Side-chain chemistry at an antibody interface with bovine ABR

A protein surface that mixes charged and nonpolar groups poses a double problem: a binder must cover the hydrophobic parts while replacing the water it strips from the charges. The site examined here, on bovine active breakpoint cluster region-related protein (ABR), was of this kind, with acidic, basic and nonpolar residues spread over helices and loops. Variants of an antibody Fv were compared in rounds, each against the current lead, the best design up to that point. All structures and binding effects came from computer modelling, not from measurement.

The target sequence was: VKISVVTKRERSKVPYIVRQCVEEVEKRGIEEVGIYRISGVATDIQALKAVFDANNKDILLMLSDMDINAIAGTLKLYFRELPEPLLTDRLYPAFMEGIALSDPAAKENCMMHLLRSLPDPNLITFLFLLEHLKRVAEKEPVNKMSLHNLATVFGPTLLRPSEVESKAHLTSAADIWSHDVMAQVQVLLYYLQHPPISF

The starting Fv was: VH: EVQLVQSGGGLVKPGGSLRLSCAASGFTFMFYYMNWVRQAPGKGLEWVSYISLKGSYTVYADSVKGRFTISRDNAKNSLYLQMNSLRAEDTAVYYCARDLTPGVKYEAFDIWGQGTMVTVSS VL: DIQMTQSPSSVSASIGDRVTITCRASQLISSHLNWYQQKPGKAPKLLIYAASSLQSGVPSRFSGSGSGTYFTLTISSLQAEDFAVYFCQQYYSINYTFGGGTKVDIK

Here is the predicted structure of the unmutated complex.
């Protein structure tokens, strides 16, 4: 289900699953070594996602008892399973071009324009996640998660080519796919290092 | 300086219409959800409506749904409330308010306009 | 909609007093609660967000606590400028709702 459909149905600014998982990580996971890098138990992740999908009012009780790496895993799974990535497949070529710009002023203008081009629920959810990831990275001395580590985890999850773009690379060498993954990481890293608003 | 400056209030008969305006300055208006909150004389606060970043969707309190329309013009840094089919119970001071920061986990009204009075009476 | 019940509706207090105001939600709202101060003829002012986070520029004598359904605002040593009406507000779900207010008056 598209993020815009979820937020409209929920009457929310950010999908409930995203907000609740982030808040629990902020509460009990900010100092967890390897948060977002360490996998939670797959059955716990699926159980939690099923409770969110059922819109169960008891979710707060379940969150309080759940392993924090399972909660982090549920958040990652949510973004990975979106029918369209958070930063949209429509804007993927533009993000790839923007991150490749060499002039810093031109890059900043382009990257800001791309954010403004996102649908409202995508933009607000991205800013919500971005602020959270910055707070996680601020605790790197304890949790061992740098901005680069977080960009590696989330970059390819949030920004993916469309099916048409993927077909264009079907005969490509592994170097082309490695370049795309590196660029996906660099897009998220750019926004983590140059946030579009003061958090 | 972050500011919200309001205009457009007044006296109107039941069934009438008014349009409230709220001009923003000192921040990047498009990155913030905007709200209207009202307060009847001597009463508490009641949330009225909000509007998304580019106005792609709007949400209304049940008491005003179908009669009020929230809108924004990001090129002019302005927020509006069109109030139609006004009733005596709509009499209140109307405030525009900014959400605390966009994309953060907290949702609070951190900047408020000065308020404008709407009086609906025969 | 989530009902927010404040108590007391008013309190008379002297400068230097410790004042505690409570707010109850009709369902679990995590820590999604804000506190506002409103002086006569003025717009509300945000004091506390997320139940316990102090807004920039708000004196440290203000503090908030609570989670779930029960929340408190405490003024540790009341000052002359603190005589006002205080409102809680939940942001757990849309149709943001406010408590009925607590008036803090001079004894």
């Amino acid at each position: 289900v598209k993020i815009s459909v979820v937020t409209k149905r929920e009457r929310s600014k950010v999908p409930y699953i995203v907000r609740q998982c982030v808040e629990e990580v902020e509460k009990r996971g900010i100092e967890e070594v390897g948060i977002y890098r360490i996998s939670g138990v797959a059955t716990d992740i699926q159980a939690l996602k099923a409770v969110f999908d059922a819109n169960n009012k008891d979710i707060l009780l379940m969150l309080s008892d759940m392993d924090i790496n399972a909660i982090a895993g549920t958040l990652k799974l949510y973004f990975r399973e979106l029918p369209e990535p958070l930063l949209t497949d429509r804007l993927y070529p533009a993000f790839m071009e923007g991150i490749a710009l060499s002039d810093p002023a031109a890059k900043e203008n382009c990257m800001m324009h791309l954010l403004r081009s996102l649908p409202d629920p995508n933009l607000i959810t991205f800013l919500f996640l971005l602020e959270h990831l910055k707070r996680v990275a601020e605790k790197e001395p304890v949790n061992k998660m740098s901005l680069h580590n977080l960009a590696t985890v989330f970059g390819p999850t949030l920004l993916r080519p469309s099916e048409v773009e993927s077909k264009a690379h079907l005969t490509s060498a592994a170097d082309i796919w490695s370049h795309d993954v590196m660029a996906q990481v660099q897009v998220l890293l750019y926004y983590l290092q140059h946030p579009p608003i003061s958090f | 300086e972050v500011q919200l400056v309001q205009s457009g209030g007044g006296l109107v008969k039941p069934g009438g219409s008014l349009r409230l305006s709220c001009a923003a300055s000192g921040f990047t208006f498009m990155f913030y959800y905007m709200n209207w909150v009202r307060q009847a004389p001597g009463k508490g606060l009641e949330w009225v409506s909000y509007i998304s970043l580019k106005g792609s969707y709007t949400v209304y309190a049940d008491s005003v749904k179908g009669r009020f329309t929230i809108s924004r013009d990001n090129a002019k840094n302005s927020l509006y409330l069109q109030m139609n089919s006004l009733r005596a119970e709509d009499t209140a001071v109307y405030y525009c308010a900014r959400d605390l920061t966009p994309g953060v986990k907290y949702e609070a009204f951190d900047i408020w306009g000065q308020g404008t009075m709407v009086t609906v009476s025969s | 909609d989530i009902q927010m019940t404040q108590s007391p509706s008013s309190v008379s207090a002297s400068i230097g007093d410790r004042v505690t105001i409570t707010c109850r939600a009709s369902q679990l709202i995590s820590s999604h609660l804000n506190w506002y101060q409103q002086k006569p003829g003025k717009a509300p002012k945000l004091l506390i967000y997320a139940a316990s986070s102090l807004q920039s520029g708000v004196p440290s004598r203000f503090s908030g606590s609570g989670s779930g359904t029960y929340f408190t605002l405490t003024i540790s040593s009341l000052q002359a400028e603190d005589f006002a009406v205080y409102f809680c507000q939940q942001y757990y779900s849309i149709n943001y709702t406010f408590g009925g207010g607590t008036k803090v008056d001079i004894k």

Residues were numbered sequentially along each chain, not by an antibody scheme. In the starting model, CDR-H2 gathered around ABR Asp120, and VH Phe31 lay against a largely nonpolar patch. ABR Lys13 met VH Tyr33, Tyr50, Asp99 and Glu107, along with VL Tyr96.

The first round put lysine in place of VH Val104 and glutamine in place of VL Asn95, and computed binding went down. The valine had grazed ABR Glu131, and the lysine only brushed ABR Phe128, finding no salt bridge. The glutamine gained packing and a hydrogen bond with ABR Arg11, but VH Phe31 lost some of its packing. Neither mutation could be blamed separately.

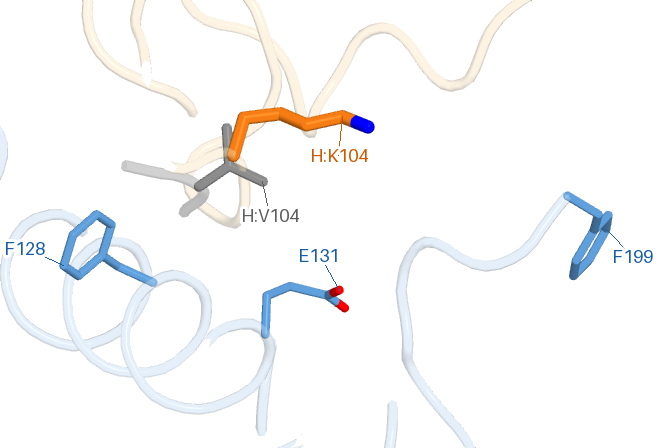
Lysine in place of VH Val104 near ABR Phe128, Glu131 and Phe199, with the old side chain gray, the new one orange and target residues blue. Throughout, dashed lines are the polar contacts of just the one model drawn; the text follows the consensus of the predictions, so the two can differ.

Histidine in place of VH Leu53, with serine in place of VL Asn95, left predicted binding about the same. The histidine kept the backbone hydrogen bond to ABR Asp120 and the packing against Asp120, Leu123 and Ile124, while the serine stayed at the fringe of ABR Arg11. Both apparently did what their predecessors had done, and the starting design remained the lead.

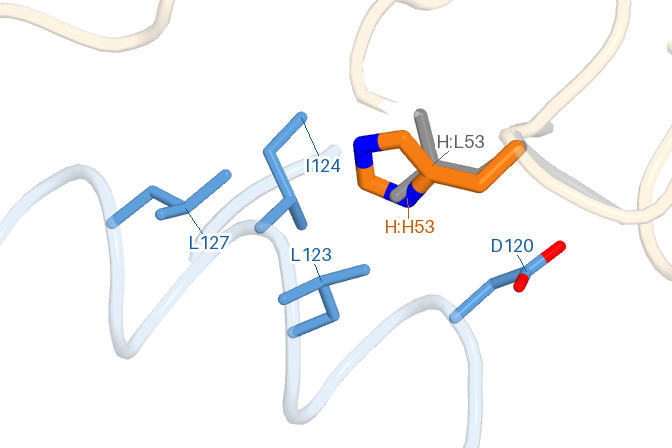
Histidine in place of VH Leu53, with ABR Asp120, Leu123, Ile124 and Leu127.

Aspartate in place of VH Gly103, together with arginine in place of VH Val104, was computed to be unfavorable. Both original residues had only skimmed ABR Glu131, whereas the aspartate paired with ABR Arg135 and the arginine reached ABR Glu23 and paired with Glu26. These salt bridges may not have repaid the cost of desolvating the charges or constraining CDR-H3.

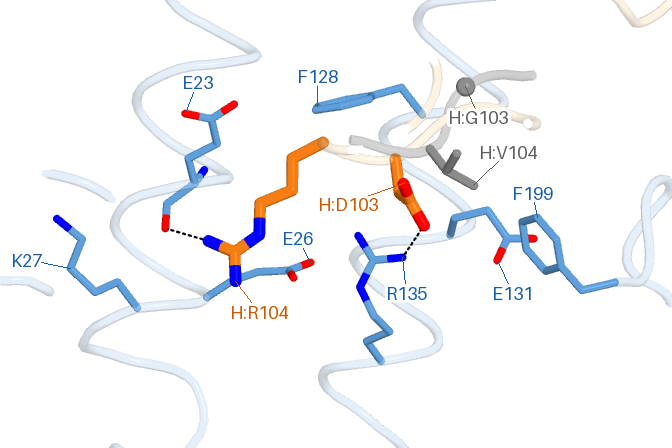
Aspartate and arginine in place of VH Gly103 and Val104 near ABR Glu23, Glu26 and Arg135, with the old binder overlaid on the new pose.

With serine in place of VH Phe31 and proline in place of VL Asn95, the Fv was predicted to bind better. The phenylalanine had rested against ABR Met112, Arg116, Leu123, Pro196 and Ile197; the serine instead hydrogen-bonded to the backbone of ABR Phe199. The proline hardly touched the target, though it may have stiffened CDR-L3, and VH Tyr50 and Val59 gained contacts with ABR Arg11. The credit could not be divided, and both mutations entered the current lead.

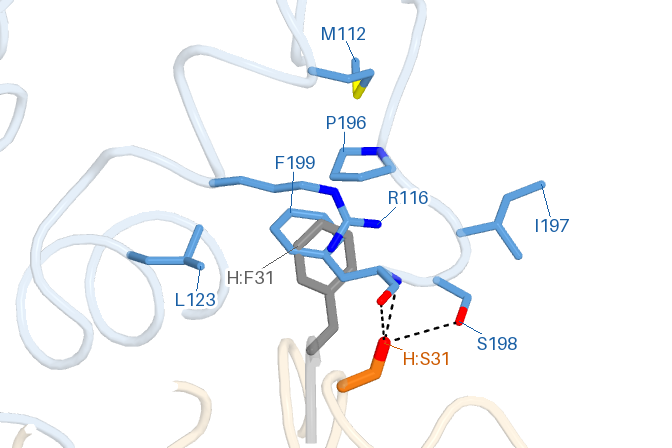
Serine in place of VH Phe31, with ABR Met112, Arg116, Leu123 and Pro196 through Phe199.

Lysine in place of VH Tyr57 was predicted to destabilize the complex severely. The tyrosine had packed against ABR Ser4 and Pro121, but the variant could not be placed reliably, so its contacts were unknown. A flexible, charged chain was plausibly a poor substitute for the broad face of a ring.

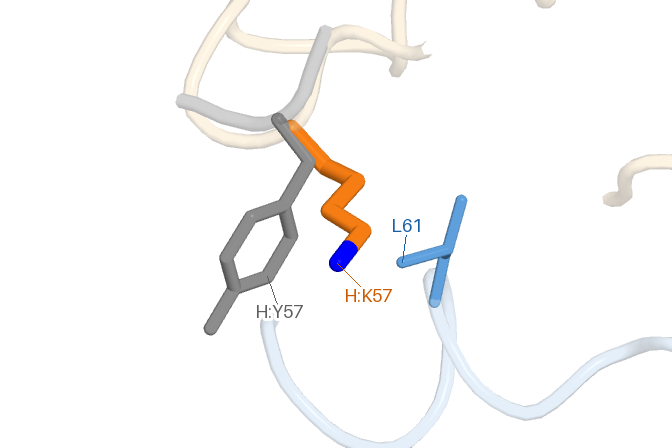
Lysine in place of VH Tyr57, with ABR Leu61 drawn and the old binder overlaid on the new pose.

Alanine in place of VH Leu53 made little difference to computed binding and was not retained. Packing against ABR Asp120 and Ile124 disappeared, but the backbone hydrogen bond to Asp120 survived, and VH Tyr57 traded its packing for hydrogen bonds to the target backbone. Either the leucine side chain contributed little or this rearrangement offset its loss.

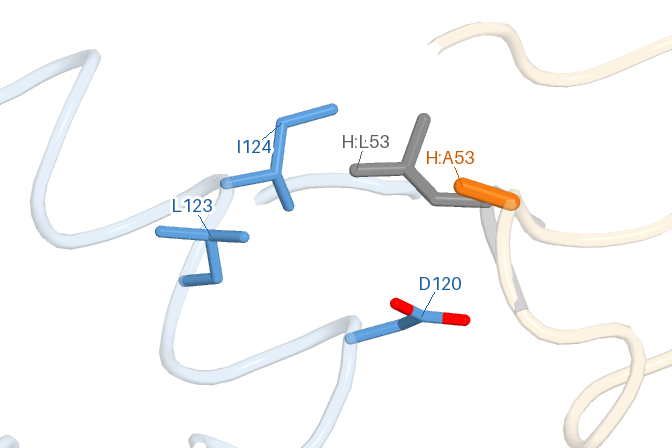
Alanine in place of VH Leu53, beside ABR Asp120, Leu123 and Ile124.

The variant with tryptophan in place of VH Tyr50 was expected to be a much weaker binder. The tyrosine had lain against ABR Lys13 and hydrogen-bonded to the backbone of Arg11 and Ser12. No dependable structure emerged for the variant, but tryptophan is bulkier and lacks the hydroxyl, so it probably could not reproduce that fit.

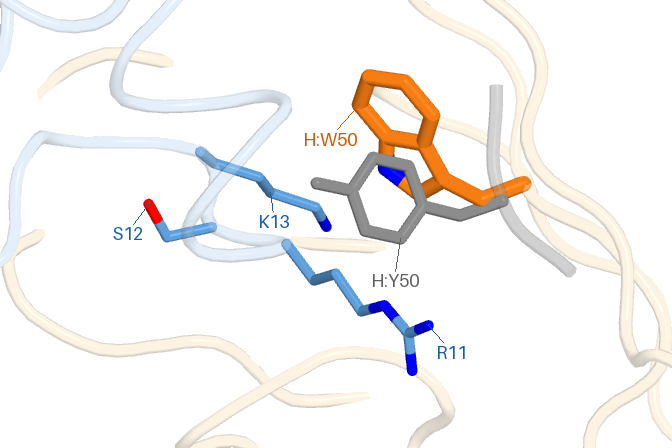
Tryptophan in place of VH Tyr50, beside ABR Arg11, Ser12 and Lys13.

Alanine in place of VH Gly103 was computed to be roughly neutral. The glycine had made glancing contact with ABR Leu127, Phe128 and Glu131, and the alanine held no lasting contact. VH Glu107 recovered a salt bridge with ABR Arg19, but the current lead stood.

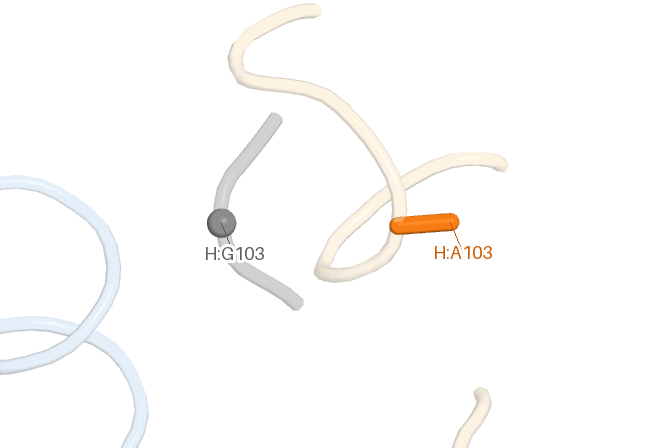
Alanine in place of VH Gly103, with the old binder overlaid on the new pose and no ABR residue near enough to draw.

Serine in place of the same VH Gly103 raised computed binding slightly and was carried forward. Like alanine, it had no persistent partner on the target in this model, so the contacts did not explain the small gain.

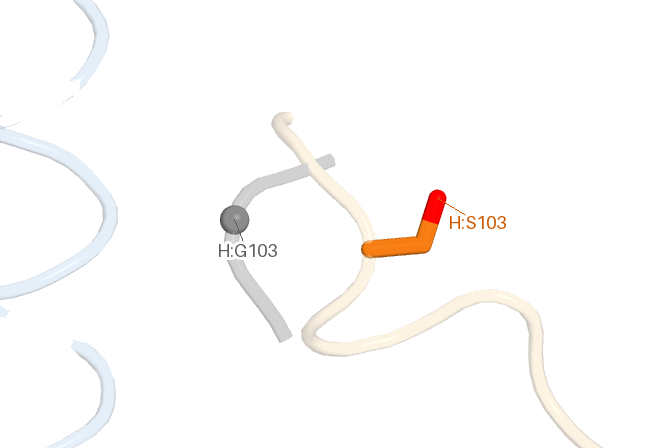
Serine in place of VH Gly103, with the old binder overlaid on the new pose and no ABR residue within drawing range.

The next round combined asparagine in place of VH Lys54 with methionine in place of VH Asp99, and computed binding fell sharply. The lysine had formed a salt bridge with ABR Asp120 and hydrogen bonds to the backbone of Arg116 and Leu118, while the aspartate had paired with ABR Lys13. The variant's placement was too uncertain to interpret. Removing both complementary charges was a likely cause, although their shares were unresolved.

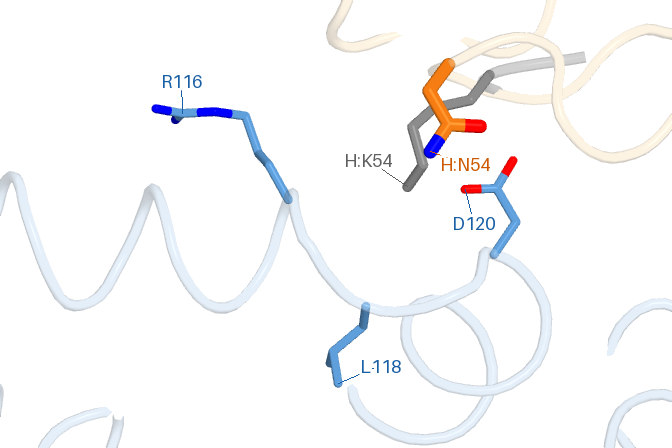
Asparagine in place of VH Lys54, with ABR Arg116, Leu118 and Asp120.

Phenylalanine in place of VH Leu53 and glutamate in place of VH Asp99 were together predicted to stabilize the complex. The ring kept the leucine's contacts with ABR Asp120 and Ile124 and extended to Leu123, Leu127 and Phe199. The longer glutamate preserved the salt bridge to ABR Lys13 and also packed against it, while CDR-H1 gained contacts with ABR Arg116, Ser198 and Phe199. Fuller nonpolar coverage with the charge pair intact could account for the gain, though neither mutation was tested alone. Both joined the current lead.

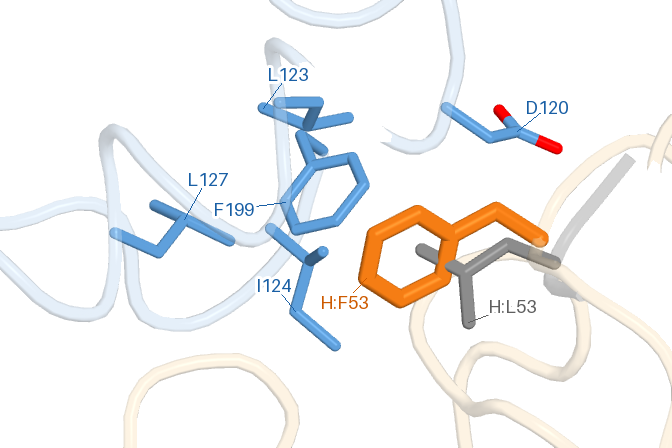
Phenylalanine in place of VH Leu53, with ABR Asp120, Leu123, Ile124, Leu127 and Phe199.

With aspartate in place of VH Val104, the design was predicted to bind worse. The valine had no stable target contact in the current lead, whereas the aspartate brought a negative charge close to ABR Glu131. Repulsion between the carboxylates probably contributed, and the adjacent VH Lys105 also lost its packing against ABR Phe128.

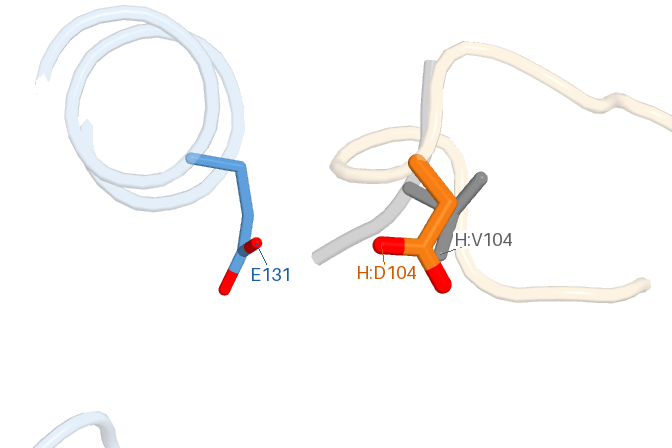
Aspartate in place of VH Val104, near ABR Glu131.

Tryptophan in place of VH Lys105 was computed to be unfavorable. The lysine had paired with ABR Glu26 and touched Phe128, despite lying near the positive Arg135. The indole spread across ABR Val22, Glu26, Phe128, Glu131, His132 and Arg135, but that salt bridge was lost, as was one between VH Asp62 and ABR Arg11. Covering charged residues without pairing them seemed a poor exchange.

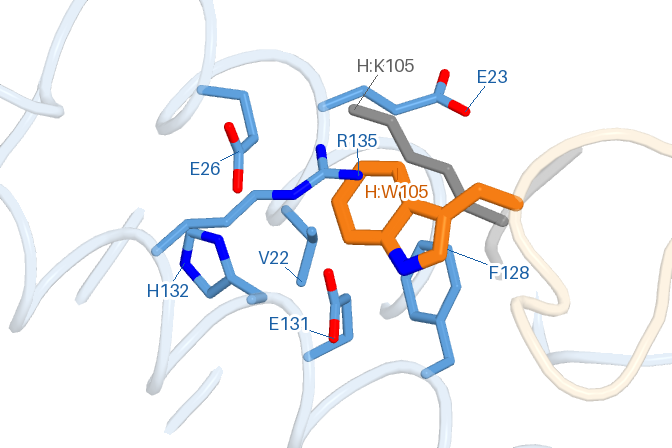
Tryptophan in place of VH Lys105, with ABR Val22, Glu26, Phe128, Glu131, His132 and Arg135.

Glycine in place of VH Val104 gave what was expected to be a stronger binder, which became the current lead. Where the valine had lacked a steady partner, the backbones of Gly104 and its neighbor Lys105 now hydrogen-bonded to ABR Arg19, and VH Glu107 formed a salt bridge with the same arginine. Removing the side chain may have let the loop turn its backbone toward Arg19, a contact not seen with lysine, arginine or aspartate at this position.

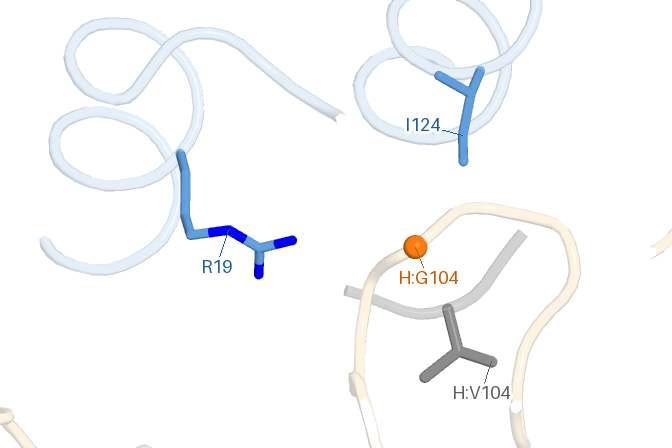
Glycine in place of VH Val104 near ABR Arg19 and Ile124, with the old binder overlaid on the new pose.

Aspartate in place of VH Pro102, with tyrosine in place of VL His32, was predicted to destabilize the complex greatly. The proline had lightly touched ABR Ile124 and Leu127; the aspartate paired with ABR Arg135 but also approached the like charge of Glu131. The tyrosine kept the histidine's contacts with ABR Arg19 and Glu23, adding packing against Gln20 and a hydrogen bond to the Arg19 backbone. Elsewhere, VH Ser31 and Tyr50 lost hydrogen bonds and VH Phe53 left ABR Leu127. This suggested a wider disturbance that could not be assigned to either mutation, and neither was kept.

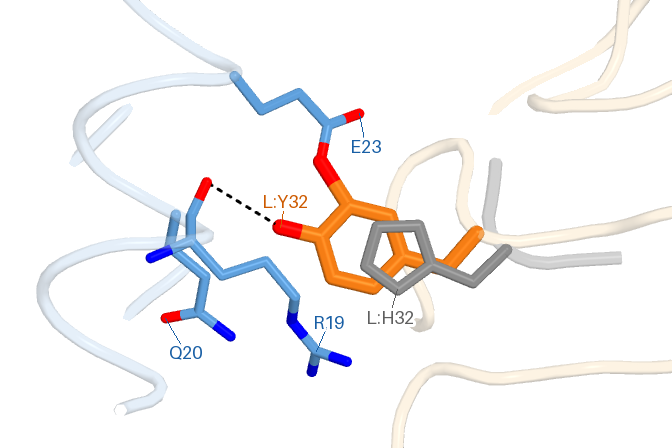
Tyrosine in place of VL His32, with ABR Arg19, Gln20 and Glu23.

The best design of the series carried VH Ser31, Phe53, Glu99, Ser103 and Gly104, together with VL Pro95. It was predicted to bind far better than the starting Fv, and its interface was modelled with confidence. In this structure VH Ser103 did reach the target, touching ABR Leu127 and hydrogen-bonding to Glu131.

Its sequence was: VH: EVQLVQSGGGLVKPGGSLRLSCAASGFTFMSYYMNWVRQAPGKGLEWVSYISFKGSYTVYADSVKGRFTISRDNAKNSLYLQMNSLRAEDTAVYYCARELTPSGKYEAFDIWGQGTMVTVSS VL: DIQMTQSPSSVSASIGDRVTITCRASQLISSHLNWYQQKPGKAPKLLIYAASSLQSGVPSRFSGSGSGTYFTLTISSLQAEDFAVYFCQQYYSIPYTFGGGTKVDIK

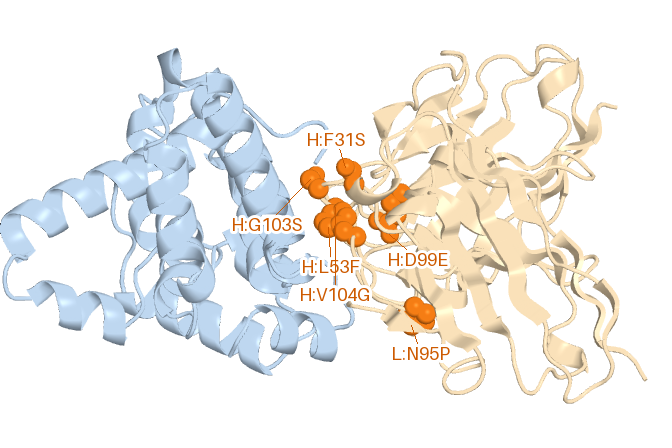
The whole final complex, with ABR pale blue, the Fv pale orange and side chains that differ from the start as orange spheres.

Overall, the predictions favored a binder organized around ABR Lys13, Asp120 and Arg19. Lys13 was best served by an acid at VH position 99 amid tyrosines, including VH Tyr50. Asp120 was held by the CDR-H2 backbone and by VH Ser52, Ser56 and Lys54. Arg19 was met by VL His32, VH Glu107 and the CDR-H3 backbone, with glycine preferred at VH position 104. Around these centers, the models favored VH Tyr57, VH Lys105 and, slightly, VH Ser103. VH Phe53 on the nonpolar patch was supported only jointly with VH Glu99, and VH Ser31 only jointly with VL Pro95.

The predictions argued against tryptophan at VH position 50 or 105, lysine at VH position 57, and the joint removal of the charges at VH positions 54 and 99. Every variant that added charge within VH positions 102 to 104 was also computed to bind worse, although only aspartate at 104 was tested alone. Additional contacts were not favored when they came at the expense of the charge pairs and hydrogen bonds that carried the interface.